# Designing an antibody Fv against a Kre9/Knh1-like domain

The target is a yeast cell wall synthesis Kre9/Knh1-like N-terminal domain-containing protein from Agaricales.

Target sequence: MFNKIALVAAVLSPLVHALTLNTPASAVATEPLLVTWSTTPGDQPFSLELANSGSGEQIALANNVNPADESITVTLPNVSGGGFTLEAVNFGDNADVFATSAPFSISAPPS

Starting Fv, numbered sequentially along each chain: VH: EVQLQQSGAELVKAGASVKLSCPASGLDITKKNMHWVKQRPEQGLEWIGRIYAKNGYTKFDPKFQGKATITADTSSNTAYLQLSSLTSEDTAVYYCARLRPISSQYWGQGTTLTVSS VL: DIQMTQSSSSFSVSLGDRVTITCKATEDIEGFLAWYQQKPGSAPRLLISGASNLQTGVPSRFSGSGSGKDYTLSITSLQTEDVATYYCQQYKELPYTFGGGTKLEIK

All structures and binding effects described here are computed predictions, not laboratory measurements.

## Trial 1

Q: What does heavy-chain Ile102Leu, in CDR-H3, do to the starting design?

A: Predicted affinity falls. Ile102 rests against target Ser47, Glu49 and Val89, whereas the leucine variant cannot be placed reliably. The residues are equal in size, so isoleucine's branching near the backbone may be what suits this strand surface.

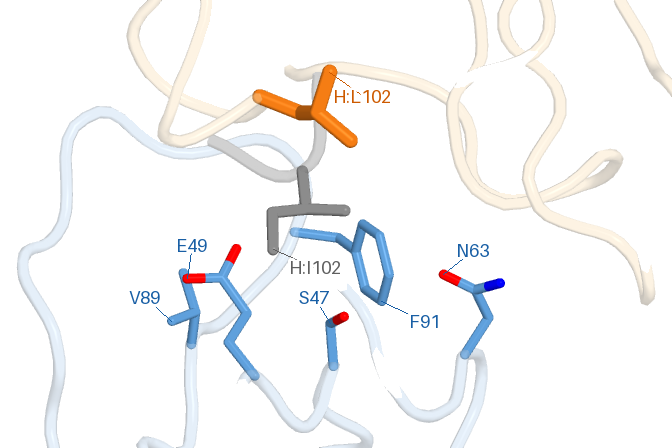
Heavy-chain Ile102Leu, overlaid on the earlier pose, near target Ser47, Glu49 and Val89, with the old side chain gray, the new one orange and target residues blue. Each close-up shows one of several predicted models, with close polar atoms joined by dashes; the text counts only contacts that most of the models share.

## Trial 2

Q: How does light-chain Phe32Leu, in CDR-L1, compare with the current lead, still the starting design?

A: It is predicted to bind worse. Phe32 lies across target Ala60, Leu61, Ala62 and Asn63, and with leucine the binding geometry becomes uncertain. A flat ring probably covers this largely nonpolar stretch better than a smaller, branched side chain.

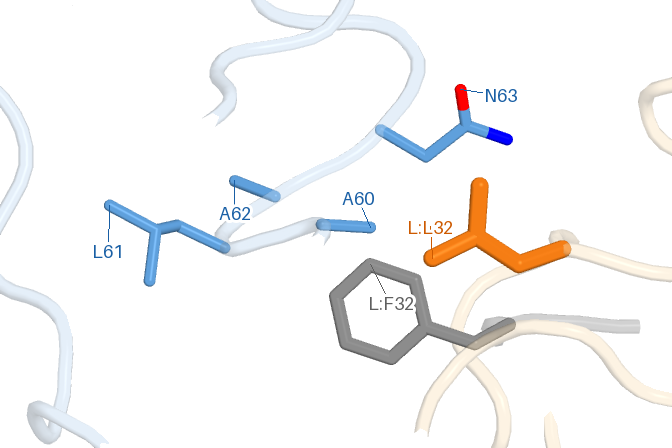
Light-chain Phe32Leu beside target Ala60, Leu61, Ala62 and Asn63.

## Trial 3

Q: What if light-chain Phe32Leu is paired with heavy-chain Ser104Lys, in CDR-H3?

A: Predicted binding is weaker. In the current lead, Ser104 sits against target Asn94 and Phe32 covers target Ala60 through Asn63, but the pair yields no dependable pose. Phe32Leu is unfavorable alone, so the lysine's own effect remains unclear.

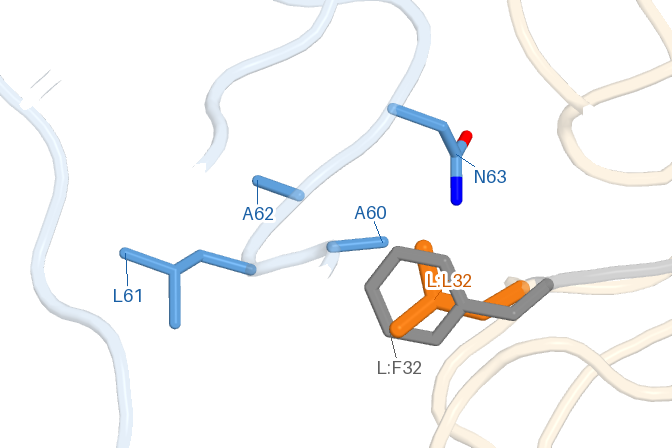
Light-chain Phe32Leu with target Ala60 through Asn63.

## Trial 4

Q: What follows from heavy-chain Ser103Ala, in CDR-H3?

A: Predicted affinity rises, and this variant becomes the current lead. Serine grazes target Val89, Asn90, Asp93 and Ala95. Alanine's contacts are similarly faint, with target Phe91 replacing Asp93, while light-chain Thr56 loses a hydrogen bond to target Asp93. These changes do not explain the gain, though a hydroxyl may be unhelpful among partly nonpolar neighbors.

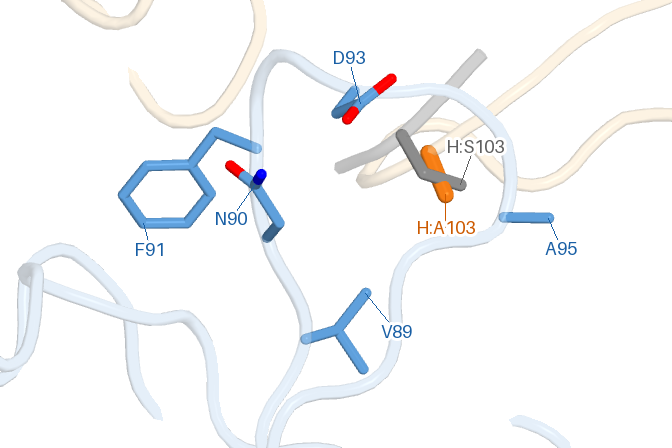
Heavy-chain Ser103Ala near target Val89, Asn90, Phe91, Asp93 and Ala95.

## Trial 5

Q: How does the light-chain framework swap Ser49Asp fare?

A: Predicted affinity is about the same, so the swap is not kept. Serine and aspartate both only brush target Phe91, and both are probably too short to do more. Elsewhere, heavy-chain Tyr57 gains packing against target Ser55, while heavy-chain Ile102 loses its packing against target Ser47.

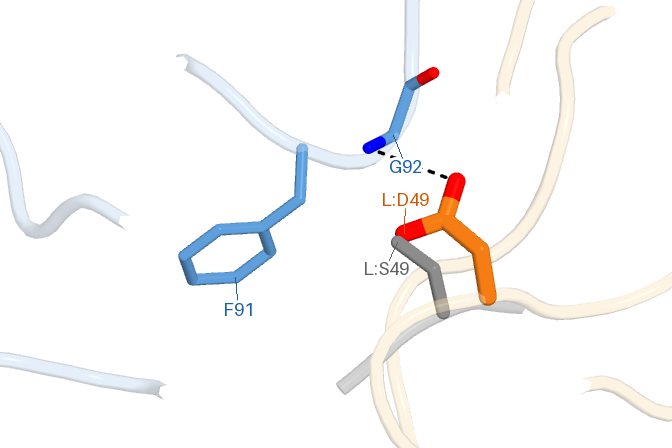
Light-chain Ser49Asp near target Phe91 and Gly92.

## Trial 6

Q: What is the effect of light-chain Gly31Lys, in CDR-L1?

A: Predicted affinity falls sharply. Gly31 skims target Asn63 in the current lead, and its backbone hydrogen-bonds to that residue in the starting design. The lysine variant has no trustworthy placement. A long side chain may crowd this approach, or the loop may need a backbone shape that glycine adopts more easily.

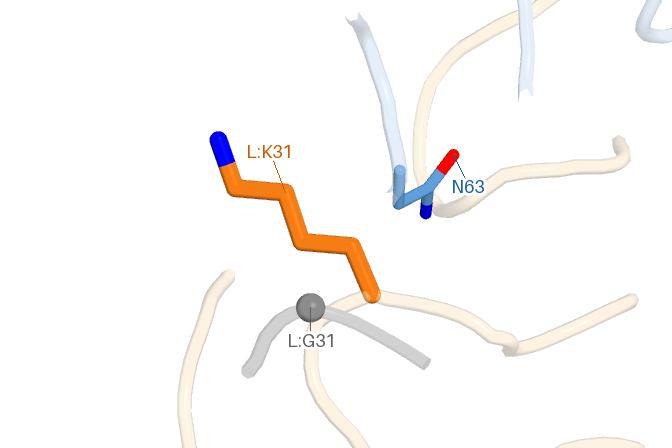
Light-chain Gly31Lys beside target Asn63.

## Trial 7

Q: What happens with light-chain Phe32Tyr?

A: The variant is predicted to bind far worse. Phenylalanine covers target Ala60 through Asn63, but adding a hydroxyl leaves the complex without a reliable arrangement. Together with the leucine result, this suggests a snug site that suits a ring but not a longer, polar tip.

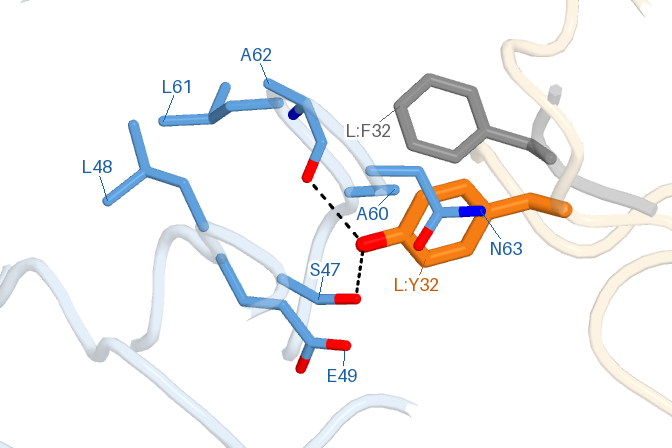
Light-chain Phe32Tyr with target Ser47 through Glu49 and Ala60 through Asn63.

## Trial 8

Q: How do heavy-chain Tyr106Val, in CDR-H3, and light-chain Phe32Asp perform together?

A: Predicted binding is much weaker. Valine cannot reproduce the side-chain hydrogen bonding of Tyr106, whose partner is target Asn94. Aspartate substitutes a small, charged group for the ring lying on target Ala60 through Asn63. No credible pose emerges, and either swap or both could be responsible.

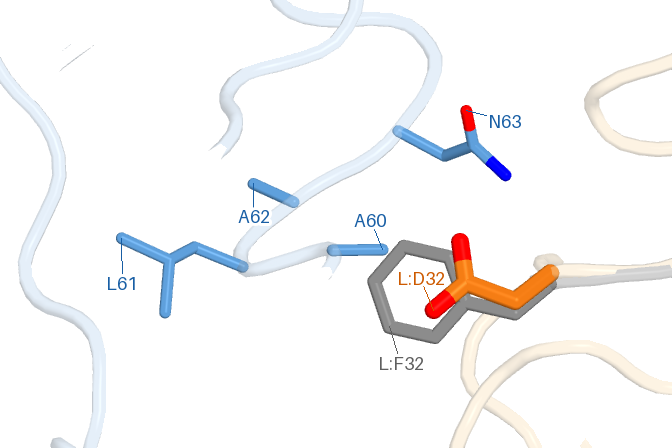
Light-chain Phe32Asp, overlaid on the earlier pose, beside target Ala60 through Asn63.

## Trial 9

Q: What does light-chain Tyr91Leu, in CDR-L3, do?

A: Predicted affinity is higher, making this the current lead. Tyrosine packs against target Ala60 and hydrogen-bonds to target Asn63, whereas leucine only grazes Ala60. However, heavy-chain Arg100 gains packing against target Gln58, and heavy-chain Pro101 against target Glu49 and Gln58. The smaller residue may let CDR-H3 settle closer, outweighing the lost contacts.

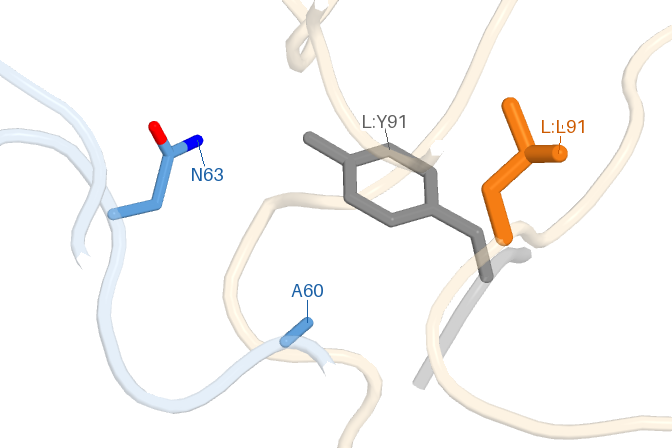
Light-chain Tyr91Leu near target Ala60 and Asn63.

## Trial 10

Q: How does heavy-chain Pro101Tyr, in CDR-H3, compare with the current lead?

A: It is computed to be strongly unfavorable. Proline fits against target Glu49, Gln58 and Ala60, and tyrosine keeps only Glu49 and Ala60. Heavy-chain Lys32 gains salt bridges to target Glu49 and Glu87, and heavy-chain Asn33 a hydrogen bond to target Gln58.

Meanwhile, heavy-chain Arg100 loses its packing on target Gln58, and heavy-chain Tyr52 loses its hydrogen bond to the target Ser53 backbone and its packing on target Ser55. Replacing compact, rigid proline probably shifts the heavy chain in a way the new bonds cannot offset.

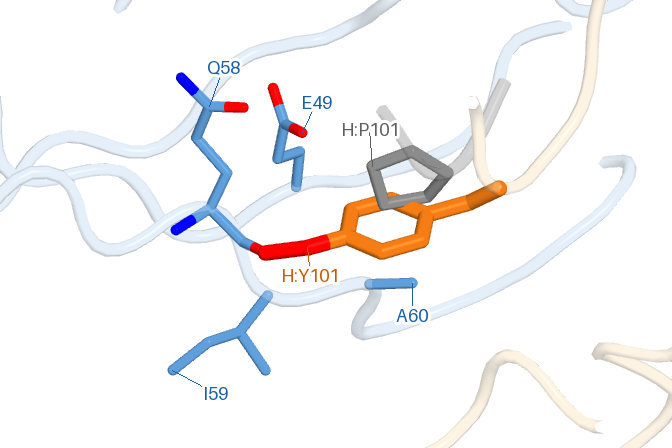
Heavy-chain Pro101Tyr with target Glu49, Gln58, Ile59 and Ala60.

## Trial 11

Q: What comes of light-chain Ser49Lys?

A: The variant is predicted to bind better and becomes the current lead. Serine has no persistent target contact at this stage. Lysine packs against target Phe91 and hydrogen-bonds to the backbone of target Phe91 and Gly92. Its length and terminal amine, which aspartate lacks, plausibly let it reach this loop's carbonyls.

Hydrogen bonds also appear from heavy-chain Tyr106 to target Asn94, light-chain Asn53 to target Asn64, and light-chain Gln55 to target Asp93.

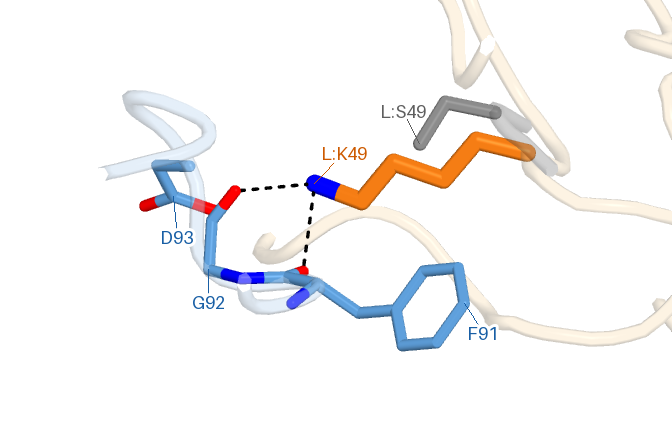
Light-chain Ser49Lys near target Phe91, Gly92 and Asp93.

## Trial 12

Q: What is the result of heavy-chain Tyr52Trp, in CDR-H2?

A: Predicted affinity is lower. Both residues hydrogen-bond to the target Ser53 backbone and lie against target Ser53, Ser55 and Gly56, so local contacts do not explain the drop. Heavy-chain Arg50 gains a hydrogen bond to the target Ser55 backbone, but light-chain Lys49 loses its packing on target Phe91, and light-chain Asn53 its bond to target Asn64. The larger ring may tilt the Fv at the light chain's expense.

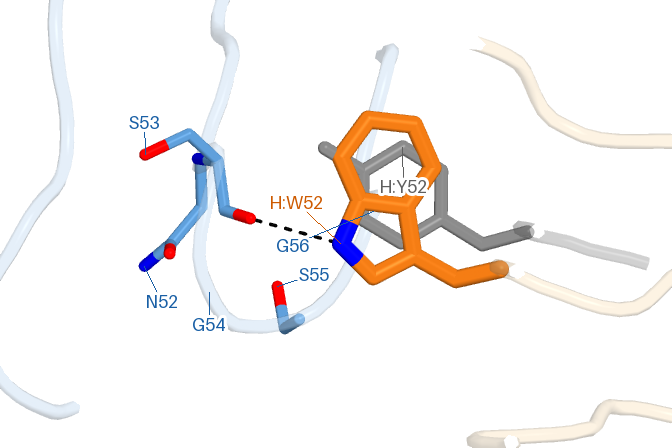
Heavy-chain Tyr52Trp beside target Asn52 through Gly56.

## Trial 13

Q: How does heavy-chain Asn33Tyr, in CDR-H1, turn out?

A: Predicted affinity falls steeply. Asn33 hydrogen-bonds to the backbone of target Gly56, while the tyrosine variant's position on the target is unresolved. A short amide suits a close approach to backbone, where a bulky ring probably cannot fit.

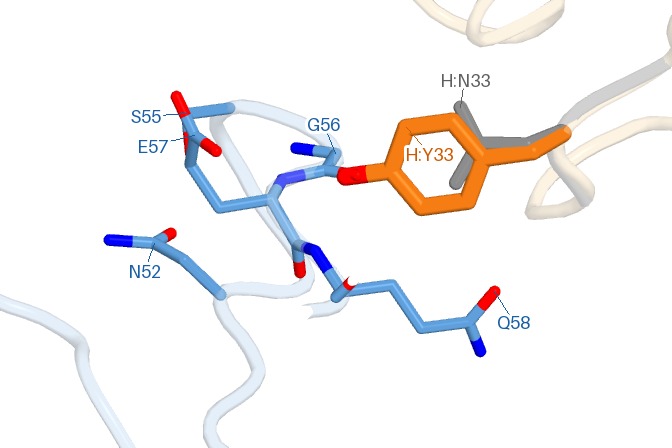
Heavy-chain Asn33Tyr, overlaid on the earlier pose, near target Ser55 through Gln58.

## Trial 14

Q: What do heavy-chain Ala103Pro and light-chain Gln55Lys, in CDR-L2, do together?

A: Predicted binding is stronger, and both swaps enter the current lead. Ala103 only brushes target Ala95, and proline makes no lasting contact. Gln55 hydrogen-bonds to target Asp93, which lysine merely grazes, so direct contacts do not account for the gain. Proline might stiffen CDR-H3, or lysine might be attracted to the acidic target from a distance, but neither swap is tested alone.

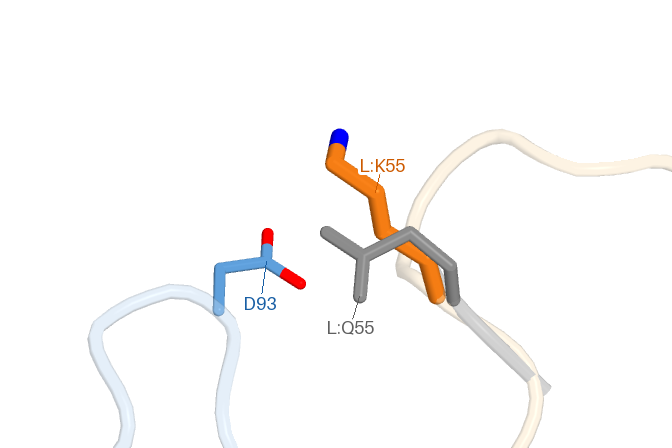
Light-chain Gln55Lys near target Asp93.

## Trial 15

Q: What happens with heavy-chain Pro101Leu?

A: Predicted affinity is far lower, and the current lead stands. Leucine retains proline's packing on target Glu49, Gln58 and Ala60 and adds target Ile59. Yet heavy-chain Arg100 loses its packing on target Gln58 and Val89, and heavy-chain Ser104 its hydrogen bond to the target Asp93 backbone. As with tyrosine, the likely cost is a disturbed loop that no longer positions neighboring residues well.

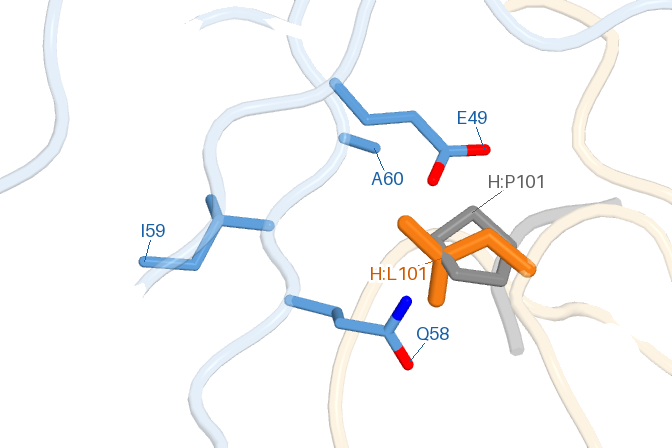
Heavy-chain Pro101Leu with target Glu49, Gln58, Ile59 and Ala60.

## What the target wants from a binder

The best design comes from trial 14 and carries heavy-chain Ser103Pro with light-chain Ser49Lys, Gln55Lys and Tyr91Leu. It is predicted to bind far better than the start, with a confidently modelled interface.

Final sequence: VH: EVQLQQSGAELVKAGASVKLSCPASGLDITKKNMHWVKQRPEQGLEWIGRIYAKNGYTKFDPKFQGKATITADTSSNTAYLQLSSLTSEDTAVYYCARLRPIPSQYWGQGTTLTVSS VL: DIQMTQSSSSFSVSLGDRVTITCKATEDIEGFLAWYQQKPGSAPRLLIKGASNLKTGVPSRFSGSGSGKDYTLSITSLQTEDVATYYCQQLKELPYTFGGGTKLEIK

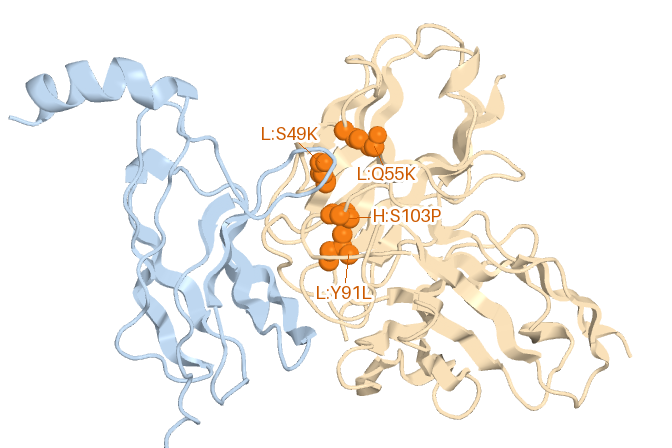
The final complex, with the target pale blue, the binder pale orange and side chains that differ from the start as orange spheres.

On the target's strands, the predictions favor heavy-chain Pro101 against Glu49, Gln58 and Ala60, and heavy-chain Ile102 against Ser47 and nearby Phe91. Heavy-chain Arg100, never swapped, supplies a salt bridge to target Glu49. Around target Ala60 through Asn63, they favor a plain phenyl ring at light-chain 32, glycine at light-chain 31, and leucine over tyrosine at light-chain 91.

The target's loops are held largely through their backbone. Ser53 through Gly56 suit the short amide of heavy-chain Asn33 and the ring of heavy-chain Tyr52. Target Phe91 and Gly92 suit a long hydrogen-bond donor, lysine, at light-chain 49, while heavy-chain Ser104 and Tyr106 and light-chain Thr56 bond to target Asp93 or Asn94. Alanine is favored over serine at heavy-chain 103, and proline there is supported only alongside light-chain Lys55.

The predictions argue against added bulk at heavy-chain 33, 52 and 101 or light-chain 31, and against even conservative replacements for heavy-chain Ile102 or light-chain Phe32. They also disfavor swaps that add contacts while loosening the rest of the interface.